Side-chain swaps in a nanobody against a BolA family regulator

The target is a BolA family transcriptional regulator from Alphaproteobacteria.

Target sequence: MPQLTDRLSRIHELLTEAFQPVELEITDDSAKHAGHAGARPEGETHYSVRIISAAFEGLSRVQIQRSVMLALQQEFDTGLHALALKANAPKS

Starting nanobody, numbered sequentially rather than by an antibody scheme: EVQLVESGGGLVQPGGSLRLSCAASGRIHPLGNKAWYRQAPGKGRELVAGINVKGIAKYADSVKGRFTISRDNAKNTLYLQMNSLRPEDTAVYYCAASNRITIGTVLTKEEDYNYWGQGTLVTVSS

Backbone model:
Amino acid sequence: MPQLTDRLSRIHELLTEAFQPVELEITDDSAKHAGHAGARPEGETHYSVRIISAAFEGLSRVQIQRSVMLALQQEFDTGLHALALKANAPKS
Amino acid sequence: EVQLVESGGGLVQPGGSLRLSCAASGRIHPLGNKAWYRQAPGKGRELVAGINVKGIAKYADSVKGRFTISRDNAKNTLYLQMNSLRPEDTAVYYCAASNRITIGTVLTKEEDYNYWGQGTLVTVSS
Repeated sequence: MPQLTDRLSRIHELLTEAFQPVELEITDDSAKHAGHAGARPEGETHYSVRIISAAFEGLSRVQIQRSVMLALQQEFDTGLHALALKANAPKS
Repeated sequence: EVQLVESGGGLVQPGGSLRLSCAASGRIHPLGNKAWYRQAPGKGRELVAGINVKGIAKYADSVKGRFTISRDNAKNTLYLQMNSLRPEDTAVYYCAASNRITIGTVLTKEEDYNYWGQGTLVTVSS
């Protein structure tokens, strides 16, 4: 069975493990940015994330963004160039 | 290069059943959202069913209770079980795949799907 080690799969796993989200959308936007700053021939550089998790309750927007960036630190270290993030706690 | 290949279409009588398969390869992510669309002669392409990484599905009202979408992520394969077929189900059925993984939602808009197969014809006729 092929091992899913690509960045999209890793981001899915990292965010699921860290935040156990009730909603998660991860989009590989790298093709839209081909030939732009930060793009690479191999892609896997630009992602959009929408995440809703109870783990964000009581946190400020800055604290939420920091926690997501920390969860994805290894991805930024290895070529993730840009992350468009929408992160919220669930509404009651 | 063709990265989504549908199979299983054919001619079937009203009330019959068919099972469509879609083999995904290449750049089609095994965990990405998948869907079946169909296009009847003279009509636009419409959603039949969509499915997310967790197997949560949404169906067009016209097929609810008769069709079942499913996926095998390890084989990167998408299925559509079509039961109680009607003449109005006659169409070319397309497999579609997204570069997006979702939990809690299912993608239902045509523009959410980046990759499309060539289609398989289903004809429901006496």

All structures here, and every judgement that a swap strengthens, weakens or preserves binding, are computed rather than measured.

1. Is the binder predicted to hold the target more strongly after swapping Gly104 to Thr in its CDR3 loop? Yes, it appears to bind far more strongly. The starting design cannot be placed on the target with confidence, so there are no earlier contacts to compare. Thr104 hydrogen-bonds to the target's Glu23, a strand residue, and rests against it. Threonine offers a hydroxyl group suited to a carboxylate and is less flexible than glycine, and either property may help settle the loop. This becomes the best design so far.

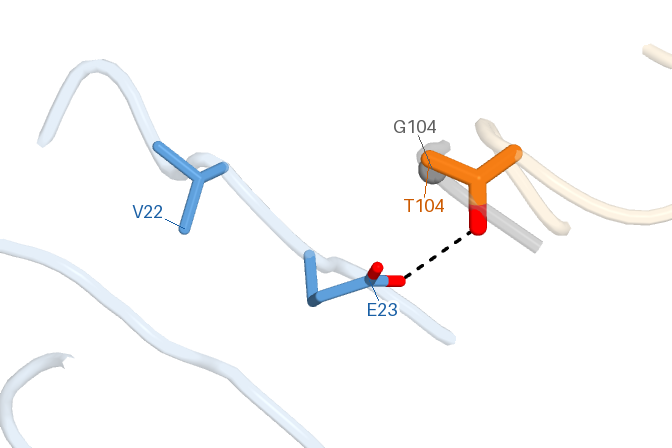
Gly104 to Thr beside the target's Val22 and Glu23, with the old residue in gray, the new one in orange and target residues in blue. These views use one predicted model apiece and draw its polar contacts as dashes; some don't hold up in repeat predictions, and the text doesn't count them.

2. What effect does Gly32 to Ser, in CDR1, have on binding? A favourable one: predicted binding improves. Both glycine and serine only graze the target's Leu8, so the contacts do not explain the gain. Serine may restrict the loop's motion in a useful way, but that is an inference. Ser32 is carried forward with Thr104.

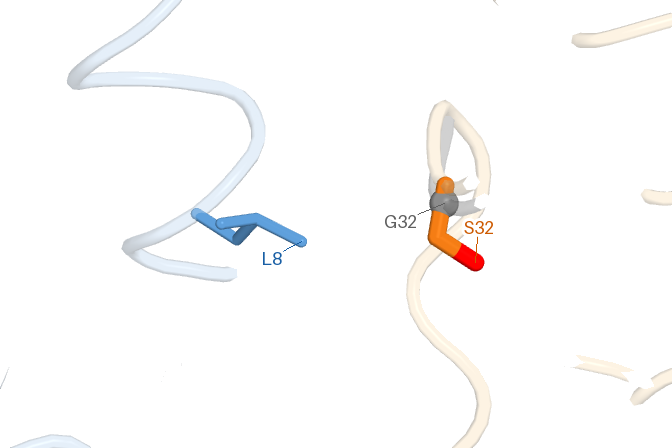
Gly32 to Ser near the target's Leu8.

3. Does His29 to Ser, in CDR1, leave binding unchanged? No, modelled binding goes up. Histidine hydrogen-bonds to the target's Asp6 and Asp28 and lies against both, as well as Leu8. Serine gives up Asp28, keeps the Asp6 bond and the Leu8 contact, and adds a hydrogen bond to the target's Ser9. The binder's Leu31 now settles against His12 and Glu13 of the target helix, while the binder's Arg100 stops packing against the target's Glu25. The smaller side chain probably lets CDR1 fit the helix more closely. Ser29 joins the best design so far.

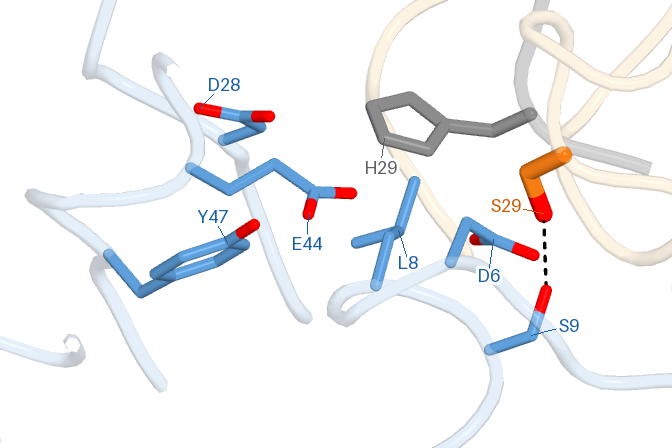
His29 to Ser among the target's Asp6, Leu8, Ser9, Asp28, Glu44 and Tyr47.

4. Is the design with Pro30 to Leu, in CDR1, predicted to bind more strongly? No, it appears comparable. Proline brushes the target's Gln3, Leu4, Asp6 and Ser9. Leucine, which unlike proline has a backbone NH, makes backbone hydrogen bonds to Asp6 and Ser9, and the backbone of the binder's Leu31 also bonds to Ser9. The binder's Arg100 loses its hydrogen bond to the target's Thr27, which may offset these additions. Pro30 stays.

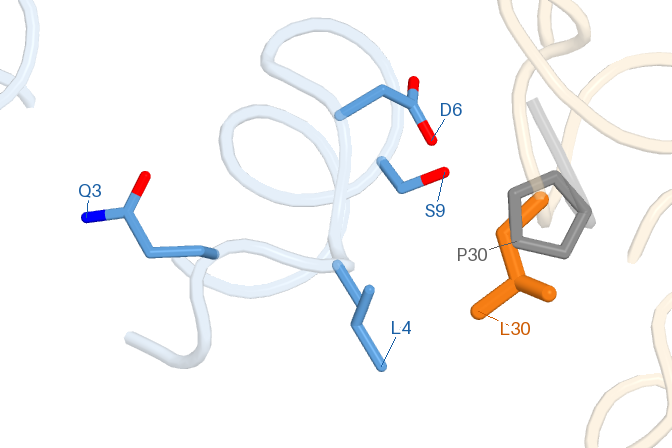
Pro30 to Leu with the target's Gln3, Leu4, Asp6 and Ser9.

5. How does Ser29 to Asn, in CDR1, affect binding? Unfavourably: predicted binding suffers. Like serine, asparagine hydrogen-bonds to the target's Asp6 and Ser9 and touches Leu8. However, the binder's Leu31 loses its packing against the target's His12 and Glu13. Added contacts from the binder's Arg100 to the target's Glu25, and from the binder's Ile103 to the target's Pro21, apparently do not compensate. That Leu31 packing is also absent with histidine at position 29, which suggests that larger side chains here disturb the loop's fit. Ser29 is retained.

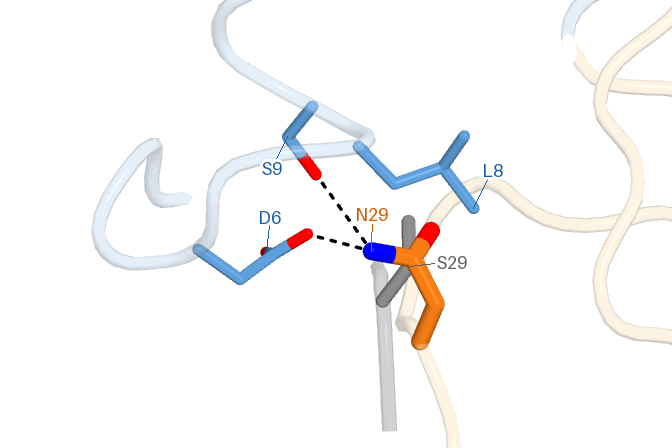
Ser29 to Asn next to the target's Asp6, Leu8 and Ser9.

6. Does Lys34 to Arg, in CDR1, leave binding as it is? Yes, computed binding is essentially unchanged. Neither side chain makes a lasting contact with the target, and both are positively charged, so the interface probably feels little difference. The best design so far keeps Lys34.

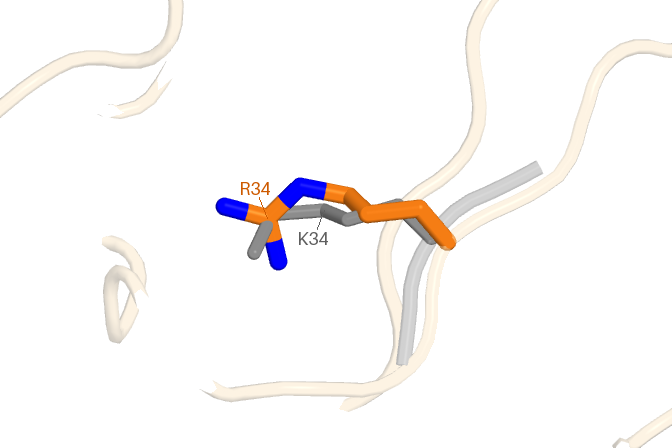
Lys34 to Arg, with no target residue close enough to be drawn.

7. Is Ile103 to Val, in CDR3, expected to strengthen binding? No, the two designs appear comparable. Either residue lies against the target's Glu23 and Leu24 and forms a backbone-to-backbone hydrogen bond with Leu24. Both are hydrophobic, beta-branched and well suited to a strand, so isoleucine's extra carbon seems dispensable. Ile103 remains.

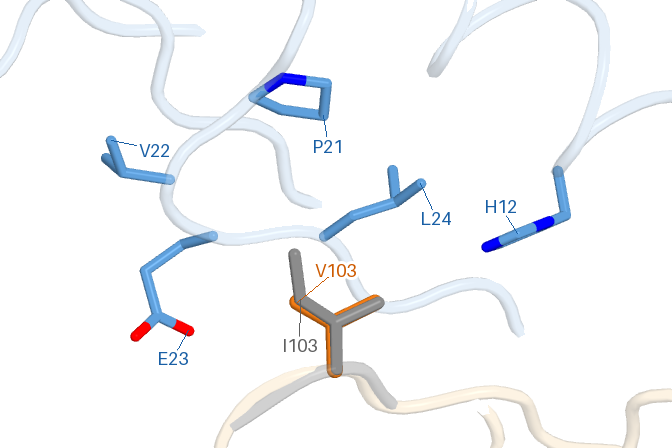
Ile103 to Val with the target's His12, Pro21, Val22, Glu23 and Leu24.

8. What is the effect of Asn99 to Gln in CDR3? Neutral: predicted binding is about the same. Asparagine packs against the target's Asp28, and their backbones share a hydrogen bond. The longer glutamine loses the packing but preserves the bond, suggesting that the main chain matters more here than the side chain's exact length. The swap is not carried forward.

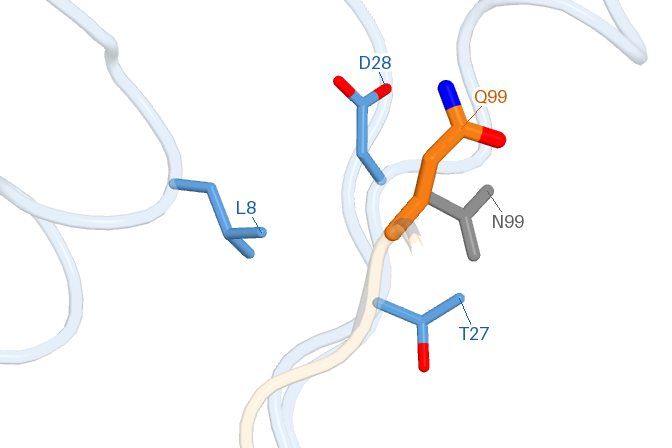
Asn99 to Gln near the target's Leu8, Thr27 and Asp28.

9. Is binding unchanged by Ile101 to Tyr in CDR3? No, modelled binding drops sharply. Isoleucine sits against Leu8 and His12 of the target helix while its backbone pairs with the target's Ile26. Tyrosine keeps those contacts, adds packing against the target's Leu24 and Ile26, and hydrogen-bonds to His12. Yet the binder's Leu31 loses its contact with the target's Glu13, and the binder's Arg100 loses its bond to the target's Thr27. The large, polar-tipped ring probably fits poorly between helix and strand and shifts its neighbours, so extra contacts need not mean a better fit. Ile101 stays.

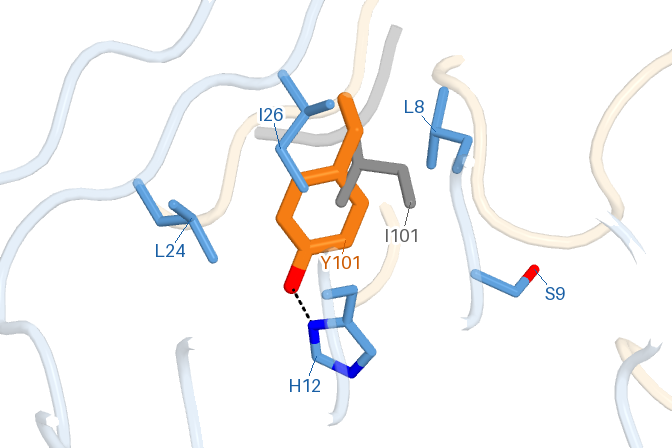
Ile101 to Tyr among the target's Leu8, Ser9, His12, Leu24 and Ile26.

10. Is the design with Thr105 to Arg, in CDR3, predicted to bind more tightly? No, it appears similar to the best design so far. Threonine only just reaches the target's Glu25, whereas arginine forms a salt bridge with it. The cost of stripping water from the charges and ordering a long side chain may cancel the attraction. Thr105 is kept.

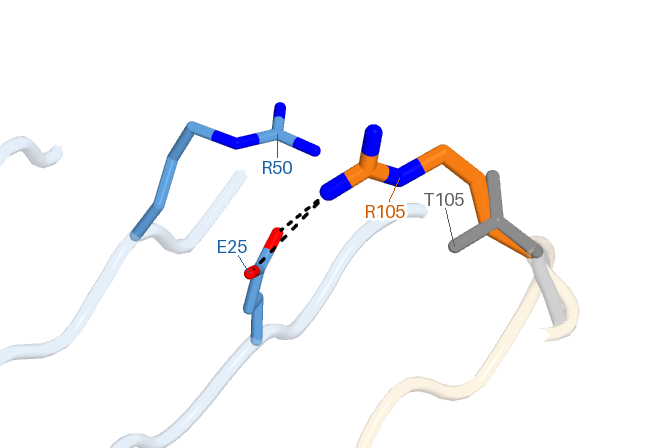
Thr105 to Arg beside the target's Glu25 and Arg50.

11. What does Leu31 to His, in CDR1, do to binding? Very little: computed binding holds about level. Leucine rests against Ser9, His12 and Glu13 of the target helix. Histidine keeps the Ser9 and Glu13 contacts, reaches the target's Leu4, and replaces the packing against His12 with a hydrogen bond. This partly polar surface seems to accept either kind of partner. Leu31 remains.

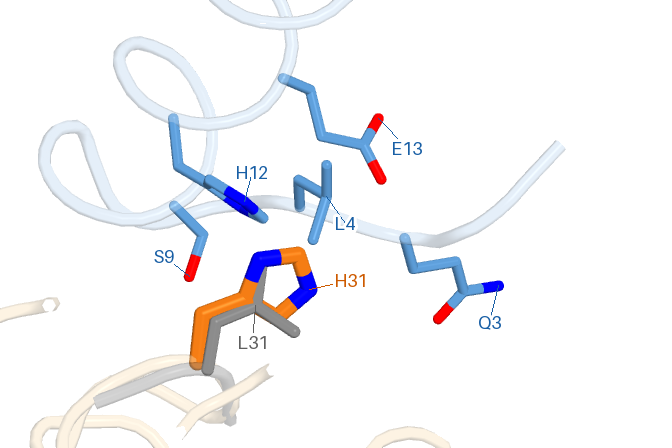
Leu31 to His with the target's Gln3, Leu4, Ser9, His12 and Glu13.

12. Does Leu31 to Tyr, at the same CDR1 position, leave binding unchanged? Yes, it is predicted to stay about the same. Tyrosine covers the same helix residues as leucine, also touches the target's Leu4, and hydrogen-bonds to its Glu13. The binder's Arg27 gains a salt bridge with the target's Glu44, while the binder's Ser29 loses its bond to the target's Asp6. There seems to be room for a ring here, with gains and losses roughly balancing. Leucine is again retained.

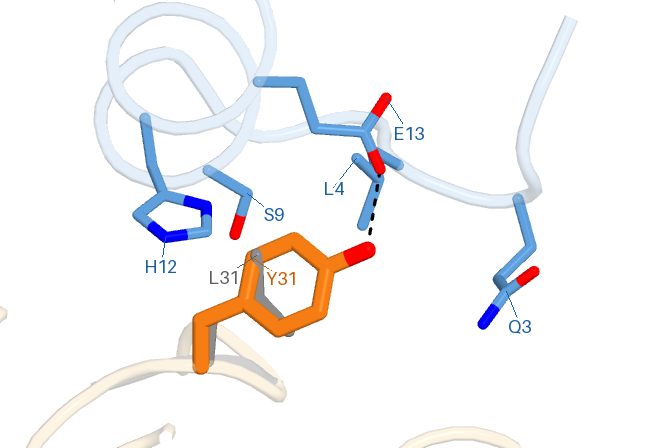
Leu31 to Tyr alongside the target's Gln3, Leu4, Ser9, His12 and Glu13.

13. Is Pro30 to His, in CDR1, predicted to give stronger binding? No, it appears comparable. In place of proline's light touches, histidine leans on the target's Leu4 and makes backbone hydrogen bonds to its Asp6 and Ser9. As with leucine here, the backbone of the binder's Leu31 gains a bond to Ser9, and the binder's Arg100 loses its bond to the target's Thr27. The shared pattern probably comes from removing proline. The best design so far keeps Pro30.

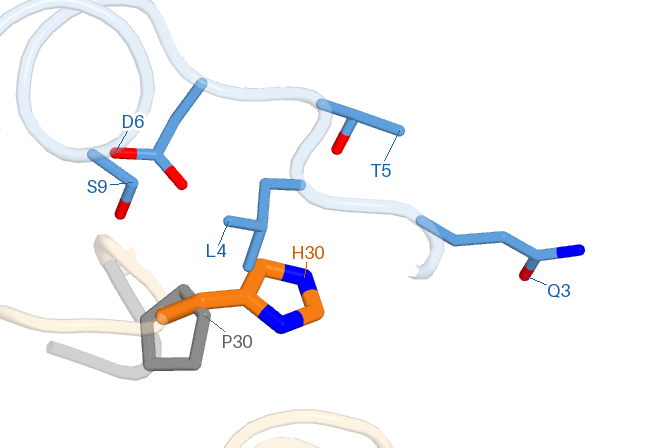
Pro30 to His near the target's Gln3, Leu4, Thr5, Asp6 and Ser9.

14. How does binding respond to Thr104 to Asn in CDR3? The effect is neutral: modelled binding is essentially unaltered. Asparagine preserves threonine's hydrogen bond and packing with the target's Glu23, and adds a bond to the backbone of the target's Val22 without evident benefit. A compact polar residue that engages Glu23 seems sufficient. Thr104 stays.

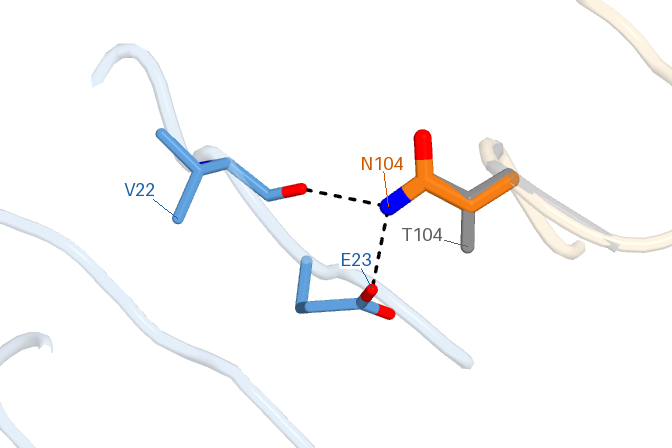
Thr104 to Asn beside the target's Val22 and Glu23.

15. Does binding stay the same with Gly26 to His in CDR1? Yes, the prediction is about the same. Glycine skims the target's Thr5, and histidine finds no stable partner on the target. That faint contact probably contributes little. The swap is set aside.

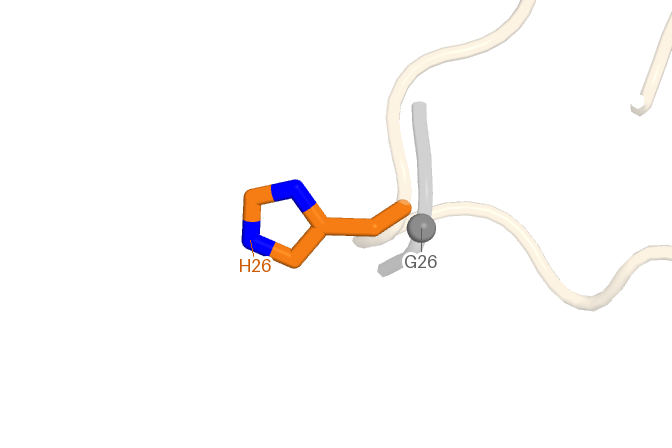
Gly26 to His, with no target residue near enough to be shown.

16. Is the design with Asn114 to Gln, in CDR3, expected to bind more strongly? No, it appears comparable. Neither amide side chain keeps in touch with the target, so the extra length presumably has nothing to act on. Asn114 is retained.

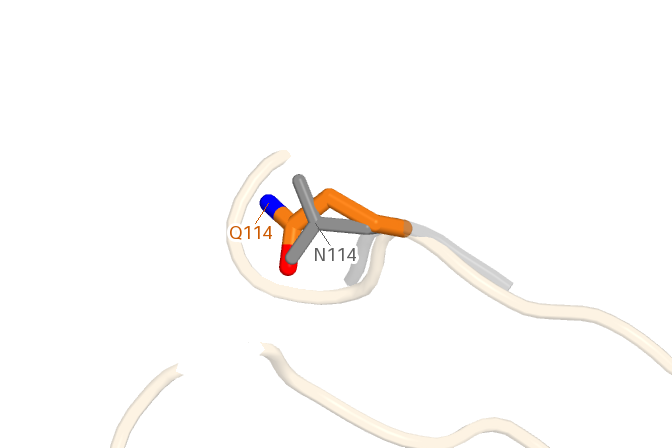
Asn114 to Gln, with no target residue close enough to appear.

17. What effect does Gly26 to Glu, in CDR1, have on binding? A neutral one: predicted binding is much the same. Glutamate, like glycine, only brushes the target's Thr5, and its charge forms no salt bridge with the target. The position seems to lie at the fringe of the interface. Gly26 stays.

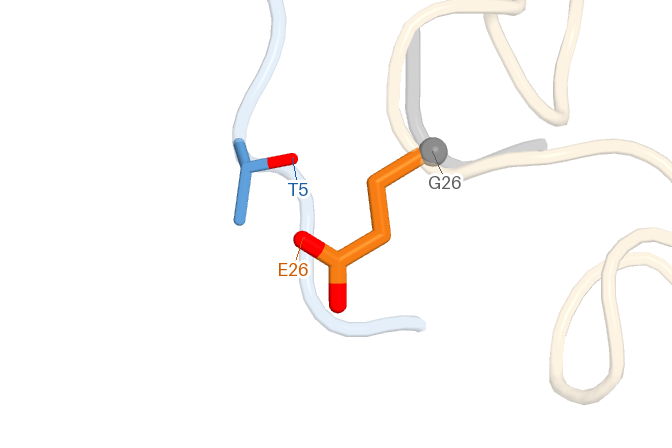
Gly26 to Glu near the target's Thr5.

The best design overall combines Gly104 to Thr, Gly32 to Ser and His29 to Ser. It is predicted to bind far better than the starting nanobody, and its interface is modelled with confidence.

Its sequence: EVQLVESGGGLVQPGGSLRLSCAASGRISPLSNKAWYRQAPGKGRELVAGINVKGIAKYADSVKGRFTISRDNAKNTLYLQMNSLRPEDTAVYYCAASNRITITTVLTKEEDYNYWGQGTLVTVSS

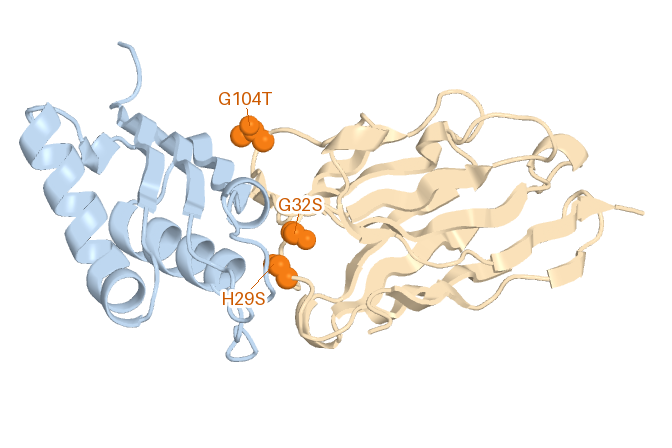
The whole final complex, with the target in pale blue, the binder in pale orange and the side chains that differ from the start as orange spheres.

What does this target want from a binder? The predictions favour a CDR3 that runs along the target's strand, with the backbones of binder residues 99, 101 and 103 bonded to the target's Asp28, Ile26 and Leu24 respectively. Position 99 accepts Asn or Gln, and position 103 a branched hydrophobic residue, Ile or Val. At 101, isoleucine against the target's Leu8 and His12 is much preferred to tyrosine. Position 104 favours a compact polar partner for the target's Glu23, either Thr or Asn. The binder's Arg100 forms a salt bridge with the target's Glu25 and bonds to its Thr27, and the binder's Thr102 rests on Glu25, although no swap tests these two positions.

On the helix side, the predictions favour a small serine at binder position 29, bonded to the target's Asp6 and Ser9, and serine over glycine at 32. Binder position 31 can cover the helix with Leu, His or Tyr, while the untested Val53 of CDR2 lies against the target's His12. The predictions argue against glycine at 104 or 32, the larger His or Asn at 29, and a bulky tyrosine at 101. They show no clear reward for the swaps tried at binder positions 26, 30, 34, 105 and 114, even those that add a hydrogen bond or a salt bridge.